The surface this nanobody covers on small ribosomal subunit protein bS20, from a Planctomycetota bacterium, is formed mainly by two helical stretches. One presents lysines, a threonine, a histidine and a glutamate. The other offers a threonine and leucines among glycines, which leave its backbone accessible. Every structure and binding effect described here is predicted by computation rather than measured.

The target sequence, possibly one domain of the protein, is: MANSLQAKKRIRQNEKSRLRNKGAKSEIKTLTKKFHSMVESQDKAGAESAFQELSSCLDKAAKNNLYHRNNIARQKSTIAGLLAGLNG

The starting nanobody is: EVQLVESGGGLVQPGGSLRLSCAASGFTDNIIAMAWFRQAPGKEREFVAESRKRRPPRYGASVVGRFTMSRDDSKNTVYLQMNSLRAEDTAVYYCAAYKWVSDGLLGSYWGQGTLVTVSS

Modelled complex:
């Protein structure tokens, strides 16, 4: 009985962690769409602000192992390249 | 899943002209921008030009007025017309494409580069 209760507790904790990670991934997607929208409308100040917010979120995701470090590096390089084109 | 092949590099004299091509293949439907970058030996990669749908191309300060970027959507190809070439334009020129790789995530794809040498 004690082992069964400990196993059920672990299942609940794992689900809670998965939901938190899903929320963090959703925030990255939202911030990426915001950044792209600012770049498409040529709002330089908005794009720079969204870039900083998204970069911070990506750095936290790498620190927390939410994504592989290589994937985070690619995302940062991608958004930096898009920002460079806007600032020309 | 997007493959980019640059071509048109070569040796050209100062004051000359050259046209680079970048052909895109694979899943190109979600490309939001295509760009040219260059890297000279011992230097960092430098932005050259960018093309977006429904917008004029944008250029780096070092090439504005001399280089013109254009597109042929029927061939999934972008071009870089380089005029009034100078020795400092010598570099490997890279084509890049930026696209949505999934809902809410962006990716970039790069060609292997084409060498441009401006020399007497």
């Amino acid at each position: 009985m004690a082992n069964s209760l400990q196993a059920k507790k672990r299942i609940r904790q794992n689900e809670k962690s998965r939901l938190r990670n899903k929320g963090a991934k959703s925030e990255i997607k939202t911030l990426t769409k915001k950044f792209h929208s600012m770049v498409e409308s040529q709002d330089k100040a908005g794009a720079e602000s969204a870039f900083q917010e998204l970069s911070s979120c990506l750095d936290k995701a790498a620190k927390n192992n939410l994504y592989h470090r290589n994937n985070i590096a690619r995302q940062k390089s991608t958004i930096a390249g898009l920002l460079a084109g806007l600032n020309g | 899943e997007v493959q980019l092949v640059e071509s048109g590099g070569g040796l050209v004299q100062p004051g000359g002209s050259l046209r680079l091509s970048c052909a895109a293949s694979g899943f190109t439907d979600n490309i939001i921008a295509m760009a040219w970058f260059r890297q000279a030996p011992g230097k960092e990669r430098e932005f050259v030009a960018e093309s977006r749908k429904r917008r004029p191309p944008r250029y780096g300060a070092s090439v504005v007025g001399r280089f013109t970027m254009s597109r042929d959507d029927s061939k999934n190809t972008v071009y870089l017309q380089m005029n009034s070439l100078r020795a400092e334009d010598t570099a490997v020129y890279y084509c890049a494409a930026y696209k949505w790789v999934s809902d809410g995530l962006l990716g970039s794809y790069w060609g292997q580069g084409t060498l441009v040498t401006v020399s007497s």

Numbering is sequential along each chain and follows no antibody scheme. The binder's CDR3 lies against target T32, H36 and T78, CDR1 against H36 and L82, and CDR2 against E40, G85 and L86. All replacements are in the binder, and each mutant is made from and compared with the template, the best design so far.

The first mutant is R52->F + G104->F. In CDR2, R52 forms a salt bridge with target E40, while G104 in CDR3 grazes target K29 and T32. The pair is predicted to weaken binding. No reliable bound arrangement emerges, so the lost charge pair and the added bulk are only possible causes.

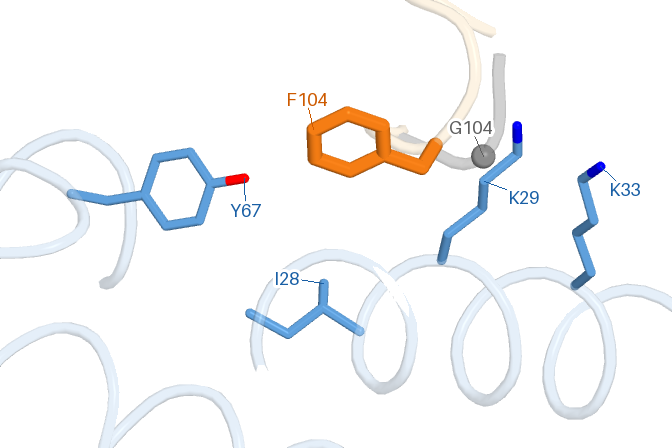
G104->F near target I28, K29, K33 and Y67, with the old side chain gray, the new one orange and target residues blue. In every panel, a dashed line is a polar contact in that particular model; only those that persist from model to model count as bonds in the text.

A33->F + W100->L changes a CDR1 alanine that brushes target L82 and a CDR3 tryptophan resting on target T32, K33 and H36. This is a far poorer predicted binder, with no dependable placement. Leucine may cover too little of the helix, or phenylalanine may crowd the loops.

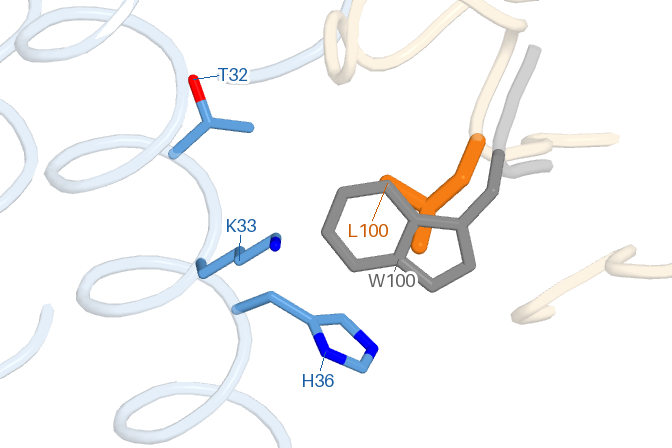
W100->L, superimposed on the template's pose, with target T32, K33 and H36.

In D103->P + G107->S, both original residues lie in CDR3, lightly touching target K29 and T78 respectively. The combination is expected to hurt greatly. Its contacts are uncertain, but proline restricts the backbone and could distort the loop.

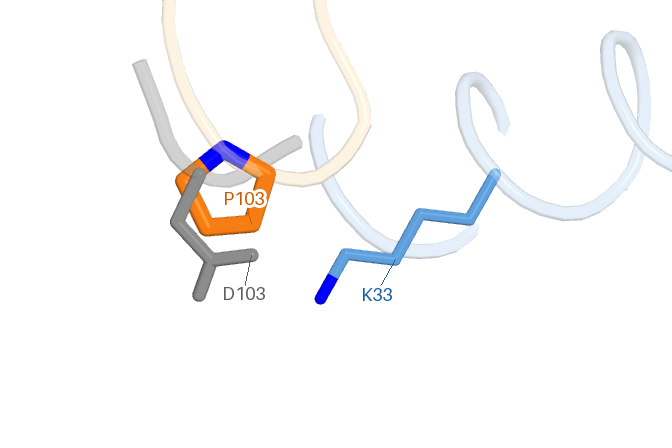
D103->P, laid onto the template's pose, beside target K33.

I32->L + Y59->F alters a CDR1 isoleucine that sits against target H36 and L82, and a CDR2 tyrosine that skims target G88. The replacements are expected to reduce affinity. The complex cannot be modelled with confidence, and why such conservative changes matter is unclear.

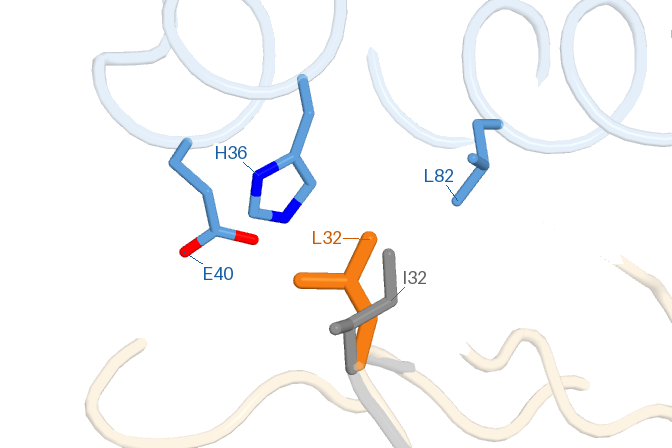
I32->L, overlaid on the template's pose, with target H36, E40 and L82.

Y59->N + W100->N replaces that same tyrosine and the tryptophan covering target T32, K33 and H36. Predicted binding weakens, and no trustworthy arrangement results. Both mutants lacking W100 fare poorly, suggesting that its broad ring matters, although neither isolates it.

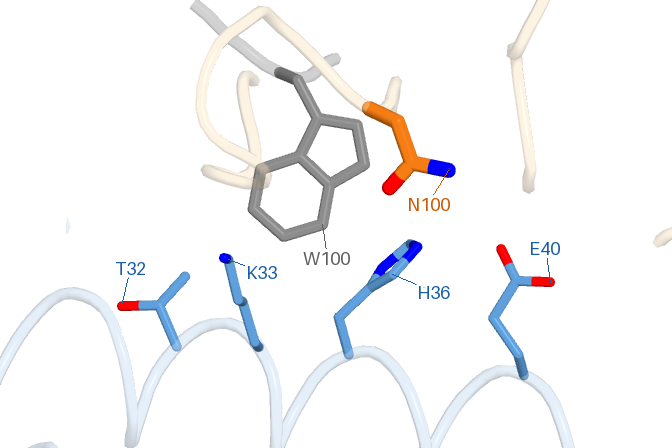
W100->N with target T32, K33, H36 and E40.

I32->P + R58->A changes the isoleucine on target H36 and L82, and a CDR2 arginine that hydrogen-bonds to the backbone of target G85 and L86. The result is a poorer predicted binder of uncertain orientation. Alanine cannot supply those side-chain bonds, and proline may reshape CDR1.

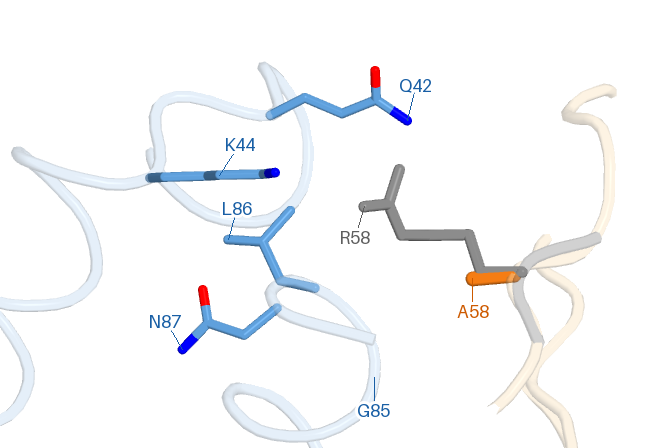
R58->A, placed on the template's pose, near target Q42, K44, G85 and L86.

Y98->M + G104->F exchanges a CDR3 tyrosine lying across target T78, G81 and L82, along with the glycine near target K29 and T32. Affinity is expected to fall sharply. There is no reliable complex to inspect, but methionine may poorly replace a flat ring over the target's glycine, and F104 again falls under suspicion.

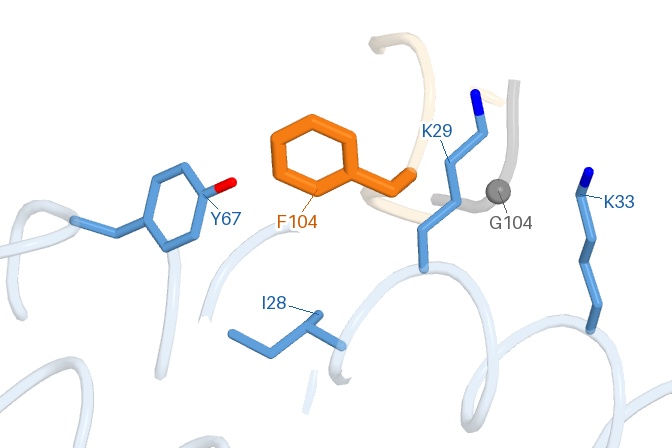
G104->F with target I28, K29, K33 and Y67.

R52->L + G107->R replaces the arginine paired with target E40 and the glycine beside target T78. Predicted binding is about unchanged, and the template stays. L52 settles against target V39, while R107 approaches the like charge of target R74. Nonpolar contact may compensate for the missing salt bridge.

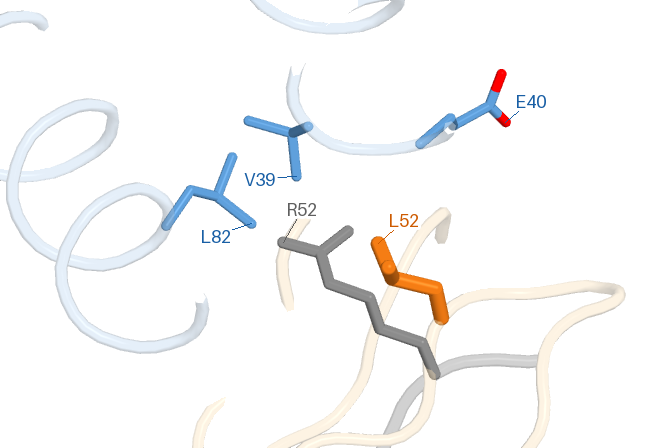
R52->L with target V39, E40 and L82.

R52->H + D103->S again changes the partner of target E40, along with the aspartate grazing target K29. The pair is expected neither to help nor to hurt, and is not kept. H52 hydrogen-bonds to target E40, and S103 remains peripheral. Position 52 apparently does not require arginine.

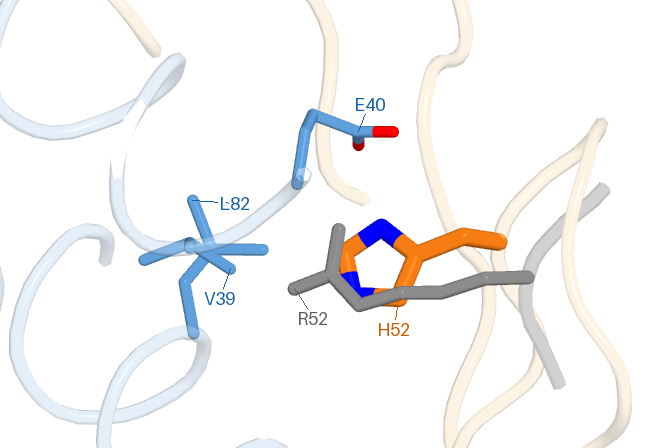
R52->H with target V39, E40 and L82.

K99->A + L105->G shortens two CDR3 residues: K99 has no steady target contact, and L105 only brushes target I28, K29, T32 and Q75. This is predicted to weaken binding greatly, leaving no convincing placement. Such faint contacts do not explain the loss; perhaps these side chains support the loop's shape.

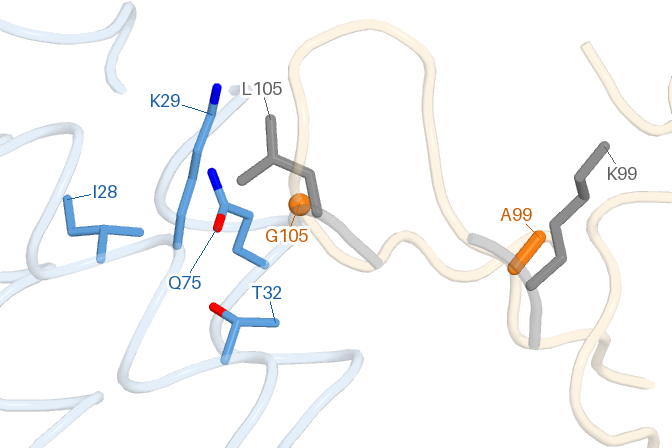
K99->A + L105->G with target I28, K29, T32 and Q75.

E50->Q + G104->R changes a CDR2 glutamate resting on target G85 and the glycine near target K29 and T32. The pair is expected to enhance affinity, and this mutant becomes the template. Q50 keeps its contact and hydrogen-bonds to the backbone of target G81. R104 lies along target K25 and K29 and makes a backbone hydrogen bond to target T32. Either could be responsible: an amide can donate a bond that a carboxylate cannot, and flexible arginine may fit beside the lysines better than phenylalanine, despite its charge.

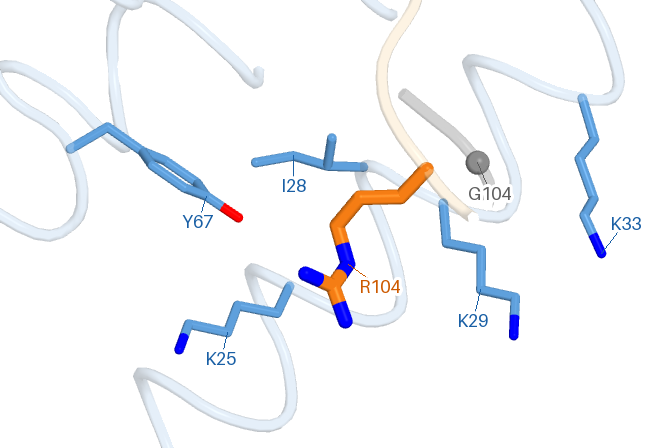
G104->R with target K25, I28, K29, K33 and Y67.

V101->T + G107->Q alters a CDR3 valine with no lasting target contact and the glycine skimming target T78. This better predicted binder is the new template. Neither new residue adds contact, so the cause is unclear. Elsewhere, binder F37 meets target G81 and binder L105 meets target K29, while binder D103 and R58 lose their links to target K29 and Q42 respectively. The interface may have shifted.

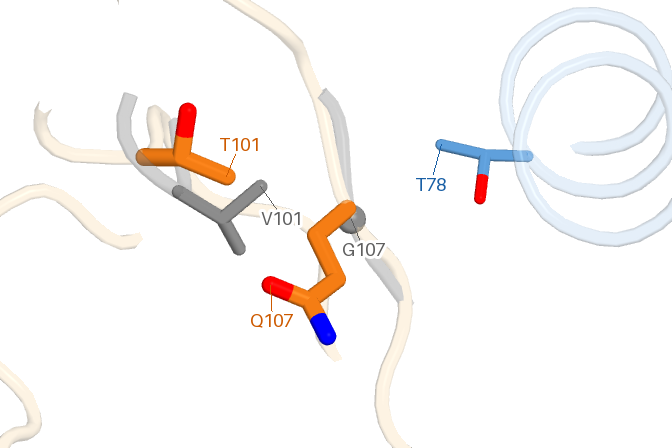
V101->T + G107->Q with target T78.

Y98->W + L105->I changes the ring on target T78, G81 and L82 and the leucine now against target K29. Together they are expected to hurt severely. W98 retains those partners and adds a hydrogen bond to the backbone of target T78, but I105 merely grazes target Q75. Binder L106 leaves target T32, and binder S108 loses its backbone bond to target T78. A larger ring or a differently branched side chain probably unseats CDR3.

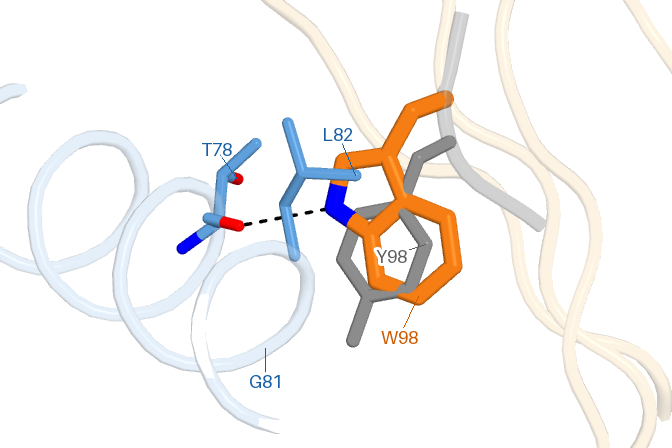
Y98->W with target T78, G81 and L82.

R52->Y + Q107->T replaces an arginine that now engages target V39 as well as E40, and a glutamine lightly touching target T78. The pair is predicted to strengthen binding, and both replacements enter the template. Y52 hydrogen-bonds to target H36 and nestles against V39, E40 and L82, while T107 forms a backbone hydrogen bond with target T78. Binder K53 takes over the salt bridge to target E40. Tyrosine's ring and hydroxyl seem suited to this partly polar patch, though T107 may share the credit.

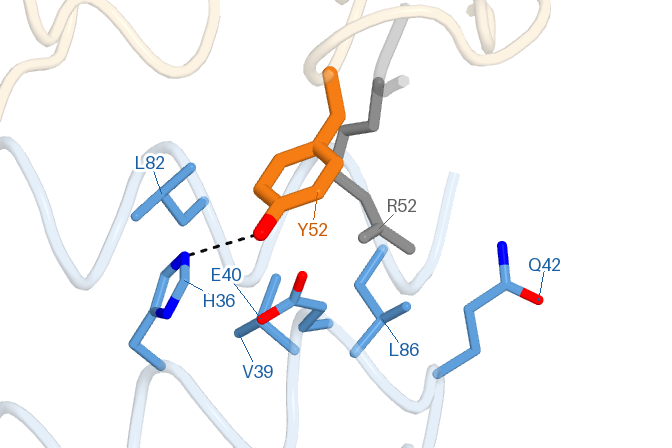
R52->Y with target H36, V39, E40 and L82.

In R55->P + L105->E, the original CDR2 arginine bonds to the backbone of target E40 and touches Q42, while the leucine contacts target K29, Y67 and Q75. The mutant is a much poorer predicted binder. P55 retains only target Q42, E105 retains only target Q75, and the salt bridge from binder K53 disappears. Proline may disturb CDR2, and glutamate probably cannot reproduce leucine's nonpolar fit.

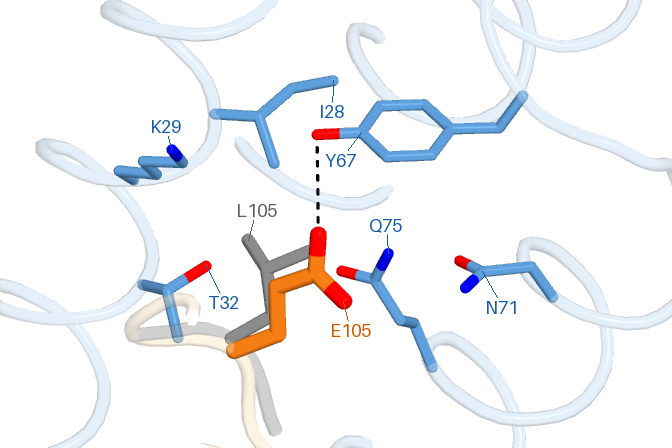
L105->E with target I28, K29, Y67 and Q75.

Y52->L + Y98->K replaces two rings, one on target H36, V39, E40 and L82, the other on target T78, G81 and L82. This is expected to reduce affinity. L52 reaches only target V39; K98 touches target T78 and L82 and bonds to the backbone of G81. Binder Q50 loses its own bond there, and binder K53 its salt bridge. Reduced aromatic coverage and these lost links plausibly both contribute.

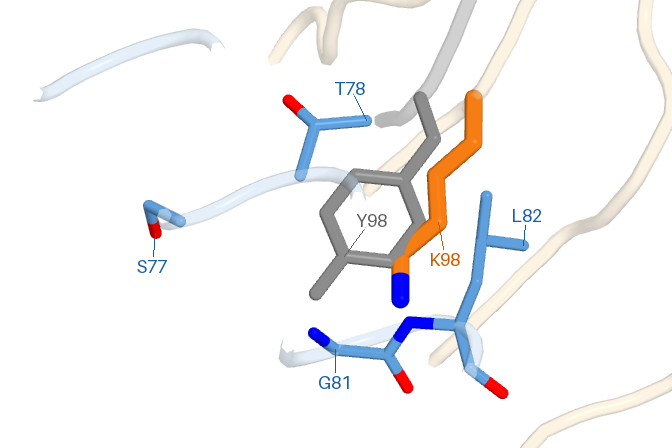
Y98->K with target S77, T78, G81 and L82.

Y59->L + S108->I changes the tyrosine near target G88 and a CDR3 serine that hydrogen-bonds to target T78 through both backbone and side chain. The pair is predicted to weaken binding markedly. L59 has no steady contact, and I108 touches target T78 without either bond. Those bonds may be important, although Y59 could also matter, since every mutant that changes it does worse.

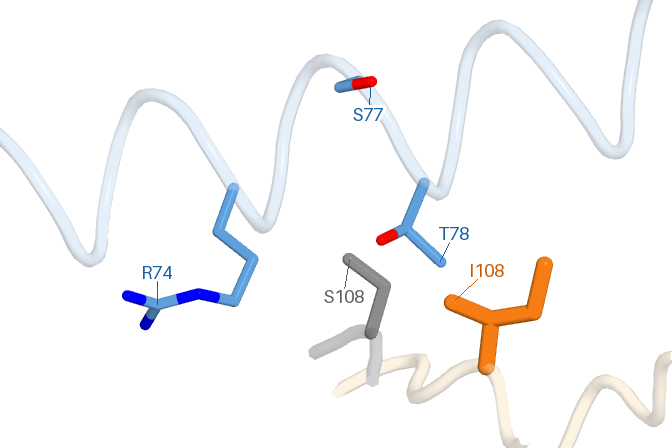
S108->I with target R74, S77 and T78.

The best design overall carries E50->Q + R52->Y + V101->T + G104->R + G107->T. It is a far better predicted binder than the starting nanobody, and its interface is modelled with confidence.

Its sequence is: EVQLVESGGGLVQPGGSLRLSCAASGFTDNIIAMAWFRQAPGKEREFVAQSYKRRPPRYGASVVGRFTMSRDDSKNTVYLQMNSLRAEDTAVYYCAAYKWTSDRLLTSYWGQGTLVTVSS

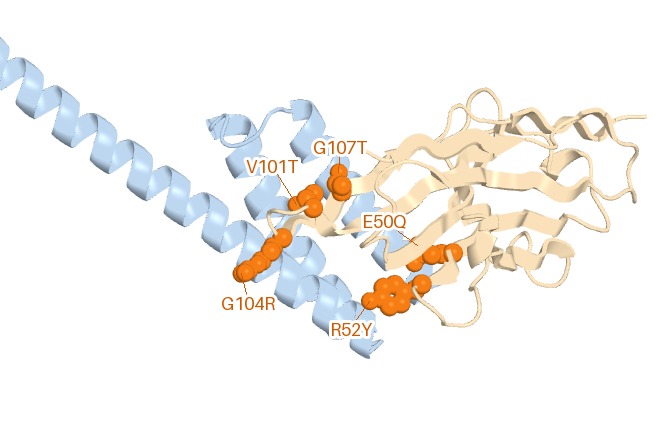
The whole final complex, with the target pale blue, the binder pale orange and side chains that differ from the start as orange spheres.

The predictions favor a binder that lays aromatic rings against this target's helices: Y98 over target T78, G81 and L82, W100 over target T32 and H36, and Y52 between target H36, V39 and L82. Leucines at binder positions 105 and 106 extend the nonpolar contact. Around them, the favored polar groups have specific partners. Binder Q50, R55 and R58 bond to the target's backbone, binder K53 pairs with target E40, and binder T107 and S108 hold target T78. Arginine at 104 and threonine at 101 accompany gains, though neither has a steady contact in the final model.

Because the replacements come in pairs, individual warnings are inferences. The predictions disfavor shrinking binder W100, exchanging Y98 or L105 even for similar residues, removing the hydroxyl of S108, placing phenylalanine at 104, and introducing proline at loop positions 32, 55 or 103.